How can a small protein cover a patch of aromatic and aliphatic side chains while accommodating the charges scattered around it? That is the problem posed by this site on a bacterial MORN repeat-containing protein. Structures and outcomes here are all computed, and none is measured experimentally.

Target: MNEYLKKITDGDRISLLREDFLQEGEGTIAFPDGGSYTGSFHPGRFSGSGKYTWPDEAVYNGQWEDGLPNGTGWMILPDGRIYDGEWRDGMPHGTGTETLAEGGRYDGEWLMGQKSGKGMMIFADGKKYDGEWDHDVCHGQGTLHFADGSRYTGIWKDGDFFGKGTLTLASGSSFEGEWKGEEFIMH

Starting minibinder: MLDIFEVILAILLALQNPEDFTVETPDGKKYEVIHEINDDGQDVYVIKNEDGEVEARIIFDFNR

Predicted starting complex, target first:
Amino acid sequence: MNEYLKKITDGDRISLLREDFLQEGEGTIAFPDGGSYTGSFHPGRFSGSGKYTWPDEAVYNGQWEDGLPNGTGWMILPDGRIYDGEWRDGMPHGTGTETLAEGGRYDGEWLMGQKSGKGMMIFADGKKYDGEWDHDVCHGQGTLHFADGSRYTGIWKDGDFFGKGTLTLASGSSFEGEWKGEEFIMH
Amino acid sequence: MLDIFEVILAILLALQNPEDFTVETPDGKKYEVIHEINDDGQDVYVIKNEDGEVEARIIFDFNR
């Protein structure tokens, strides 16, 4: 996603350097590399509602401000990944949903293009993580739910299990334990 | 890493079976579980991935 957003900045160079390019209004611009924009402009910049298509057929459709995604919008990558939600300064921000090509889904908070804050990930195999995130990984308190109704509640650090946690079986029986390195010591 | 708790669940359901066994997770990965008793007399379950690498050790500490 970041690589696509960089290309928008390069295309915006054209708008900044050639200010006789489309005034205020609506229109379509095809770029030499095969990408395009269709939507609203404010002199020299993508603005309001618009659809940006990359040469490899990635698409952003939504709100624009100062030549960047800003407000609500969705983006579809060629591999089938989708982001639908809030944008700020060309990046996922606030709340949004990411759908992965293989069937996973994240619903939650975003900061500067990364999963951060409270969020829920549903994995393709039916597991679900509901908890805290930082820099696109599980970090802080969270609960991992298994397809059989069991769950693990604990602490995550940089995407790994950390410290104390409780494993609760579907039957309701629970086991407390603690991670010390690669060892999980159950009591 | 999330698969490791699937293996832990299988160990708990096996009621601390002393024999080694294999667990296949829903995504098709296979883990070998080797039961050991450590020097402190605790049950230890060593979880190995398909490459034979130890991913985790599950230690039951019932001395309370």

The binder lays helix 1 across the patch and pairs strand 4 with the target's backbone at E182, F184 and M186. Each mutant is made from, and compared with, the working design, meaning the best so far.

Problem: Binder E55, on strand 4, grazes target E182. How does E55V alter predicted recognition?

Solution: Recognition is essentially unchanged. Valine also grazes E182, and binder P26 gains contact with target D125. Any repulsion between the glutamates seems unimportant.

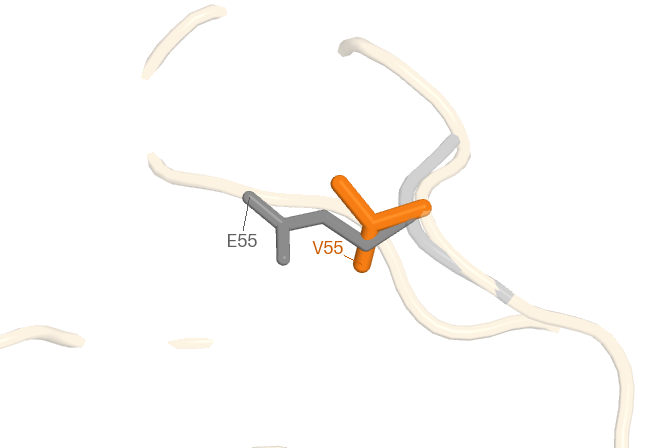
E55V, with no target residue near enough to draw; close-ups show old side chains gray, new ones orange and target residues blue. Throughout, dashed lines are the polar contacts of just the one model drawn; the discussion ignores those that don't recur across predictions.

Problem: The binder's terminal R64 has no lasting target contact. Is R64Q predicted to bind better?

Solution: No, it is comparable. Glutamine only brushes target H187, probably too lightly to matter.

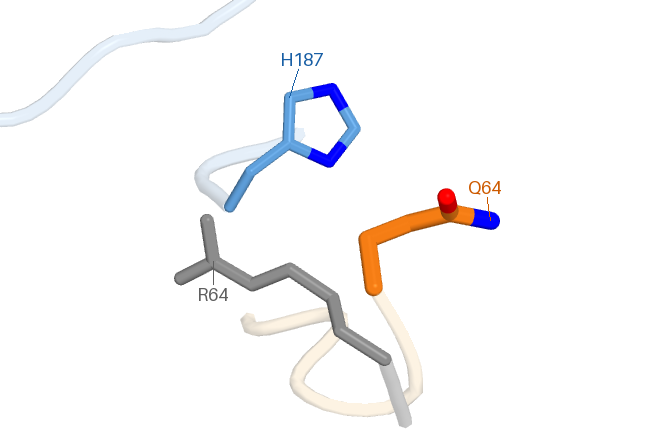
R64Q with target H187.

Problem: Binder I58, on strand 4, rests against target M186. Would I58A leave predicted binding unaffected?

Solution: No, it drops, and the mutant cannot be placed reliably. Alanine probably lacks the nonpolar bulk that supports this strand against the target.

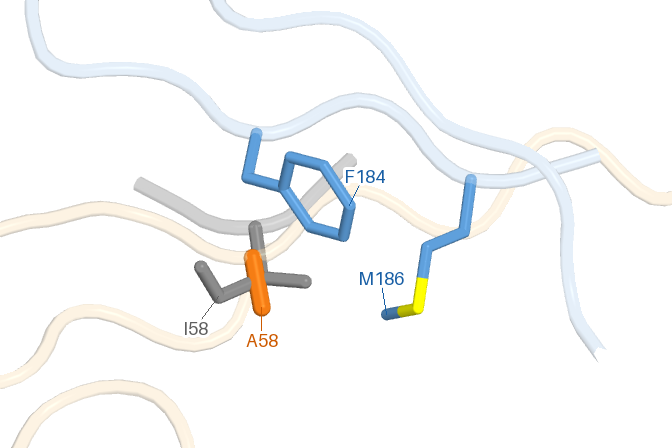
I58A with target F184 and M186.

Problem: Return to binder E55, at the edge of target E182. How does reversing its charge with E55K affect modelled recognition?

Solution: It stays about the same. Lysine forms no salt bridge, merely skimming E182, while binder L2 and A56 lose contact with target F161 and W179, respectively. Acidic, neutral and basic residues fare alike, suggesting that position 55 is peripheral.

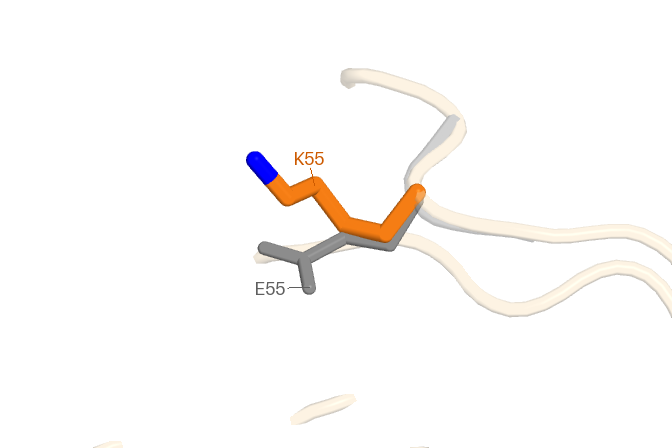
E55K, with no target residue near enough to draw.

Problem: Binder F5, in helix 1, nestles among target F146, Y152, F161 and W179. Is F5L expected to be the better binder?

Solution: No, it comes out comparable. Its placement is uncertain, however, so we cannot say that leucine replaces the ring's contacts.

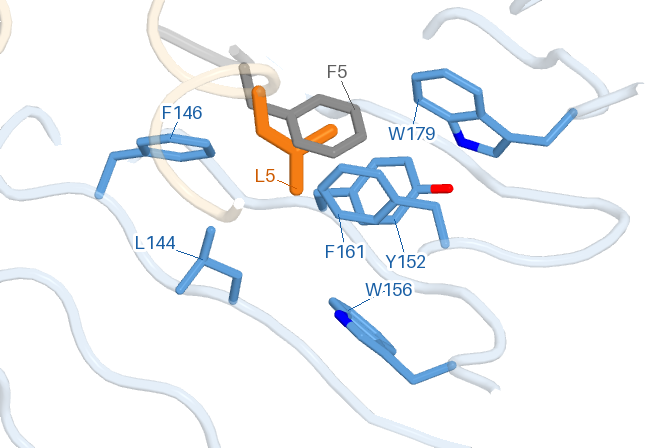
F5L with target residues including F146, Y152, F161 and W179.

Problem: Consider binder F5 in that aromatic cluster again. Would F5I leave computed binding unaffected?

Solution: Yes, essentially. Isoleucine keeps target F146, Y152 and F161 but loses W179, and binder L2 leaves F161. In this pose, nonpolar character may matter more than aromaticity.

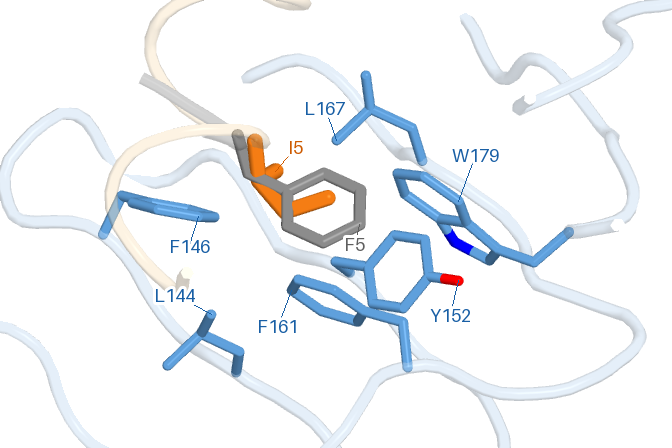
F5I with target residues including F146, Y152, F161 and W179.

Problem: Binder L2, in the opening loop, touches target F123, K127, L144 and F161. What does L2M do to predicted recognition?

Solution: Very little. Methionine retains all but K127, so one flexible hydrophobic chain apparently substitutes for another.

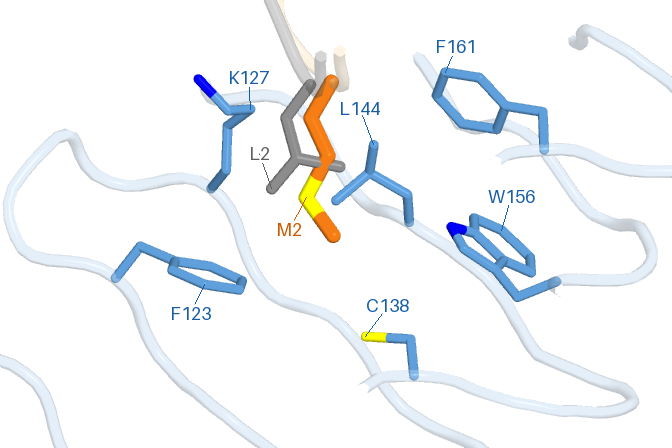
L2M with target residues including F123, K127, L144 and F161.

Problem: Binder R64 still has no steady partner. Is R64S predicted to bind better?

Solution: No, about equally. Serine finds no partner either, consistent with a terminus that contributes little.

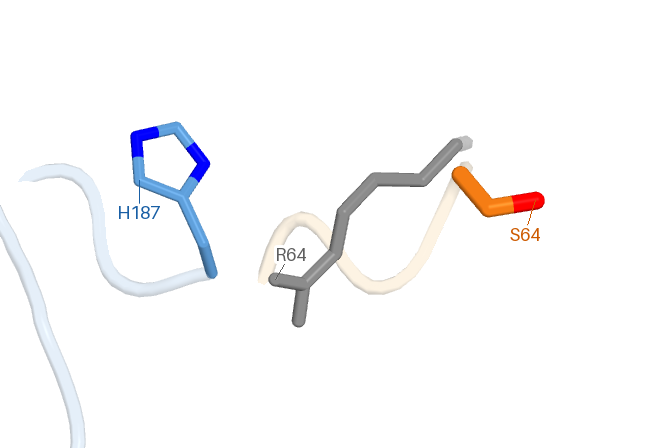
R64S with target H187.

Problem: Binder I4, at the start of helix 1, leans on target F161. Would I4P leave predicted binding unaffected?

Solution: No, it rises, and this mutant becomes the working design. Proline contacts target D160 and F161, and the pose shifts. Binder F5 gains target F123, K127 and Y129, while binder L2 releases F123, L144 and F161. Proline suits a helix's first turn, where its missing amide hydrogen costs little, and the gain may come from reseating the helix.

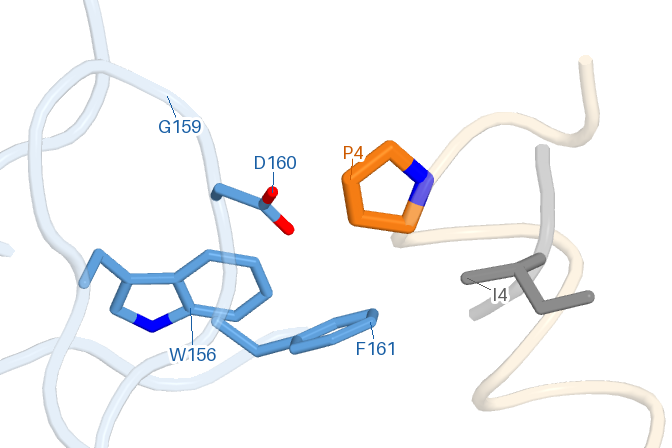
I4P, with the old binder laid onto the new pose, beside target W156, G159, D160 and F161.

Problem: Binder V7, in helix 1, now lies against target F161 and W179. How does V7T alter modelled recognition?

Solution: Recognition worsens, and no dependable pose emerges. Threonine has nearly valine's shape, so the likely cost is burying a hydroxyl against aromatic rings, perhaps along with a less stable helix.

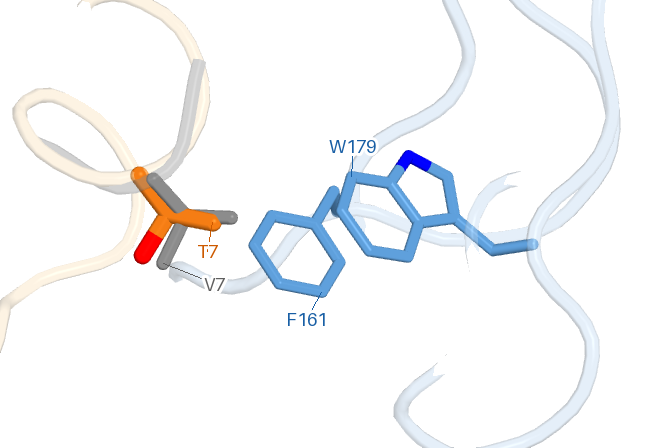
V7T with target F161 and W179.

Problem: Binder Q16, further along helix 1, just reaches target L169. Is Q16E expected to bind better?

Solution: No, it is comparable. Glutamate makes no persistent contact, and the lost touch was probably worth little.

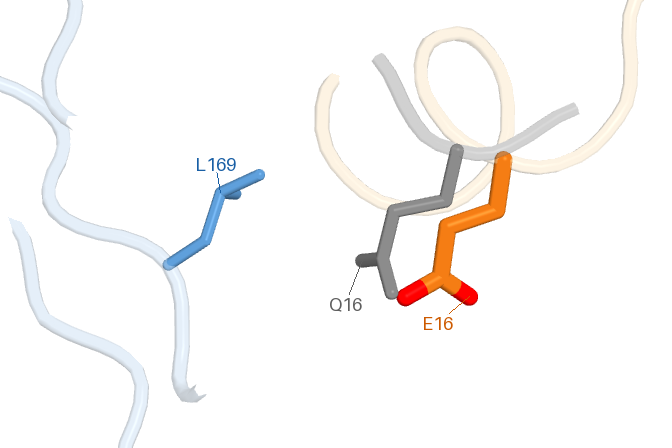
Q16E with target L169.

Problem: Binder A56, on strand 4, only grazes target E182 in the working design. Would A56R leave predicted binding unaffected?

Solution: No, it rises greatly, and A56R joins I4P in the working design. Arginine forms salt bridges with target D160 and E182 and lies against F161 and W179. Binder I58 gains target F184, while binder I11 loses M186. Arginine probably fits because its long chain covers aromatic surface while its charged tip reaches the acids.

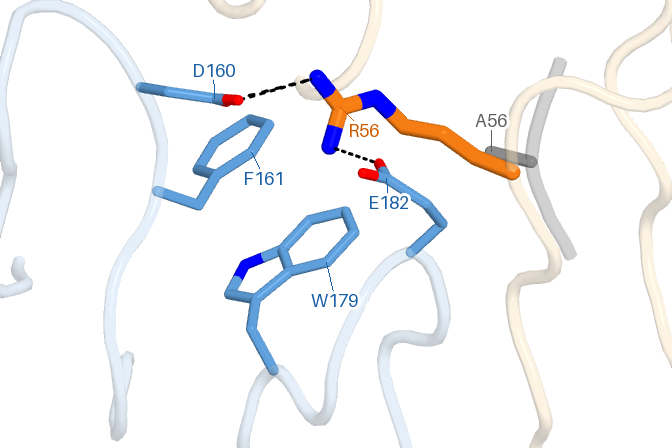
A56R with target D160, F161, W179 and E182.

Problem: Binder L9, in helix 1, contacts target F146. How does L9E change computed recognition?

Solution: Recognition improves, and the mutation is carried forward. Glutamate keeps the F146 contact and forms a salt bridge with target K127. Binder E6 gives up its own bridge to K127 and no longer sits near the like charge of target D125. Position 9 may therefore offer the same pairing with less repulsion.

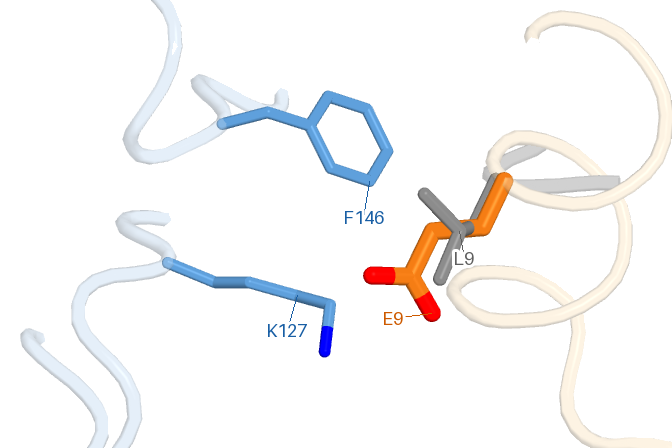
L9E with target K127 and F146.

Problem: Binder D61, just beyond strand 4, shares a backbone hydrogen bond with target M186. Is D61I predicted to be the better binder?

Solution: No, it is worse. The hydrogen bond survives and isoleucine adds contact with target I185, so the contacts do not explain the loss. Aspartate may suit this loop's shape or solvent exposure better.

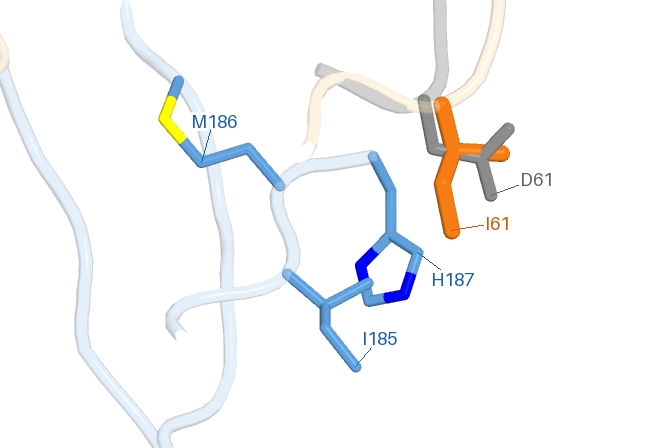
D61I with target I185, M186 and H187.

Problem: Binder P26 sits in a loop, with no sustained target contact in the working design. Would P26S leave predicted binding unaffected?

Solution: Yes, essentially. Serine also stays clear of the target, so the interface probably depends little on this position.

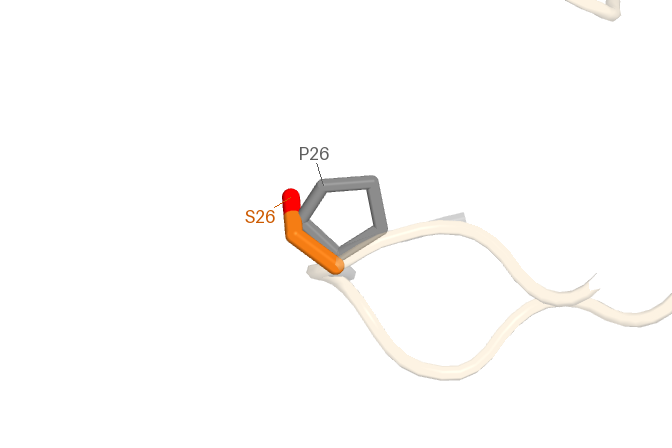
P26S, with no target residue near enough to draw.

The best design overall is I4P/L9E/A56R, predicted to bind far better than the start, with a confidently modelled interface.

Final sequence: MLDPFEVIEAILLALQNPEDFTVETPDGKKYEVIHEINDDGQDVYVIKNEDGEVERRIIFDFNR

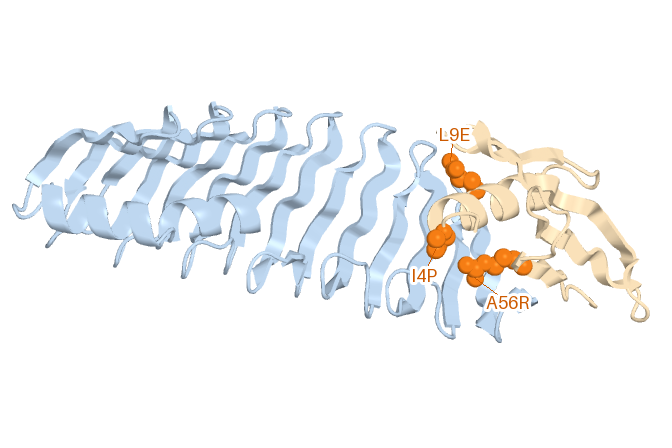
The final complex, with the target pale blue, the binder pale orange and side chains that differ from the start as orange spheres.

What, then, does this target want? The predictions favor a nonpolar helical face: binder F5 against target F123, Y129, L144 and W156, binder V7 against F161 and W179, and binder I8, I11, L12 and L15 covering the surface from F146 to M186. Proline suits position 4, at the helix's start. Alongside, binder R57, I59 and D61 pair with the target's backbone, while a sizeable hydrophobic residue at 58 rests on target F184.

At the rim, the predictions favor charged side chains that also pack: binder R56 reaching target D160 across F161 and W179, and binder E9 meeting target K127 beside F146. They disfavor a hydroxyl at binder position 7, truncation to alanine at 58 and isoleucine at 61, and are indifferent to the substitutions tried at 16, 26, 55 and 64.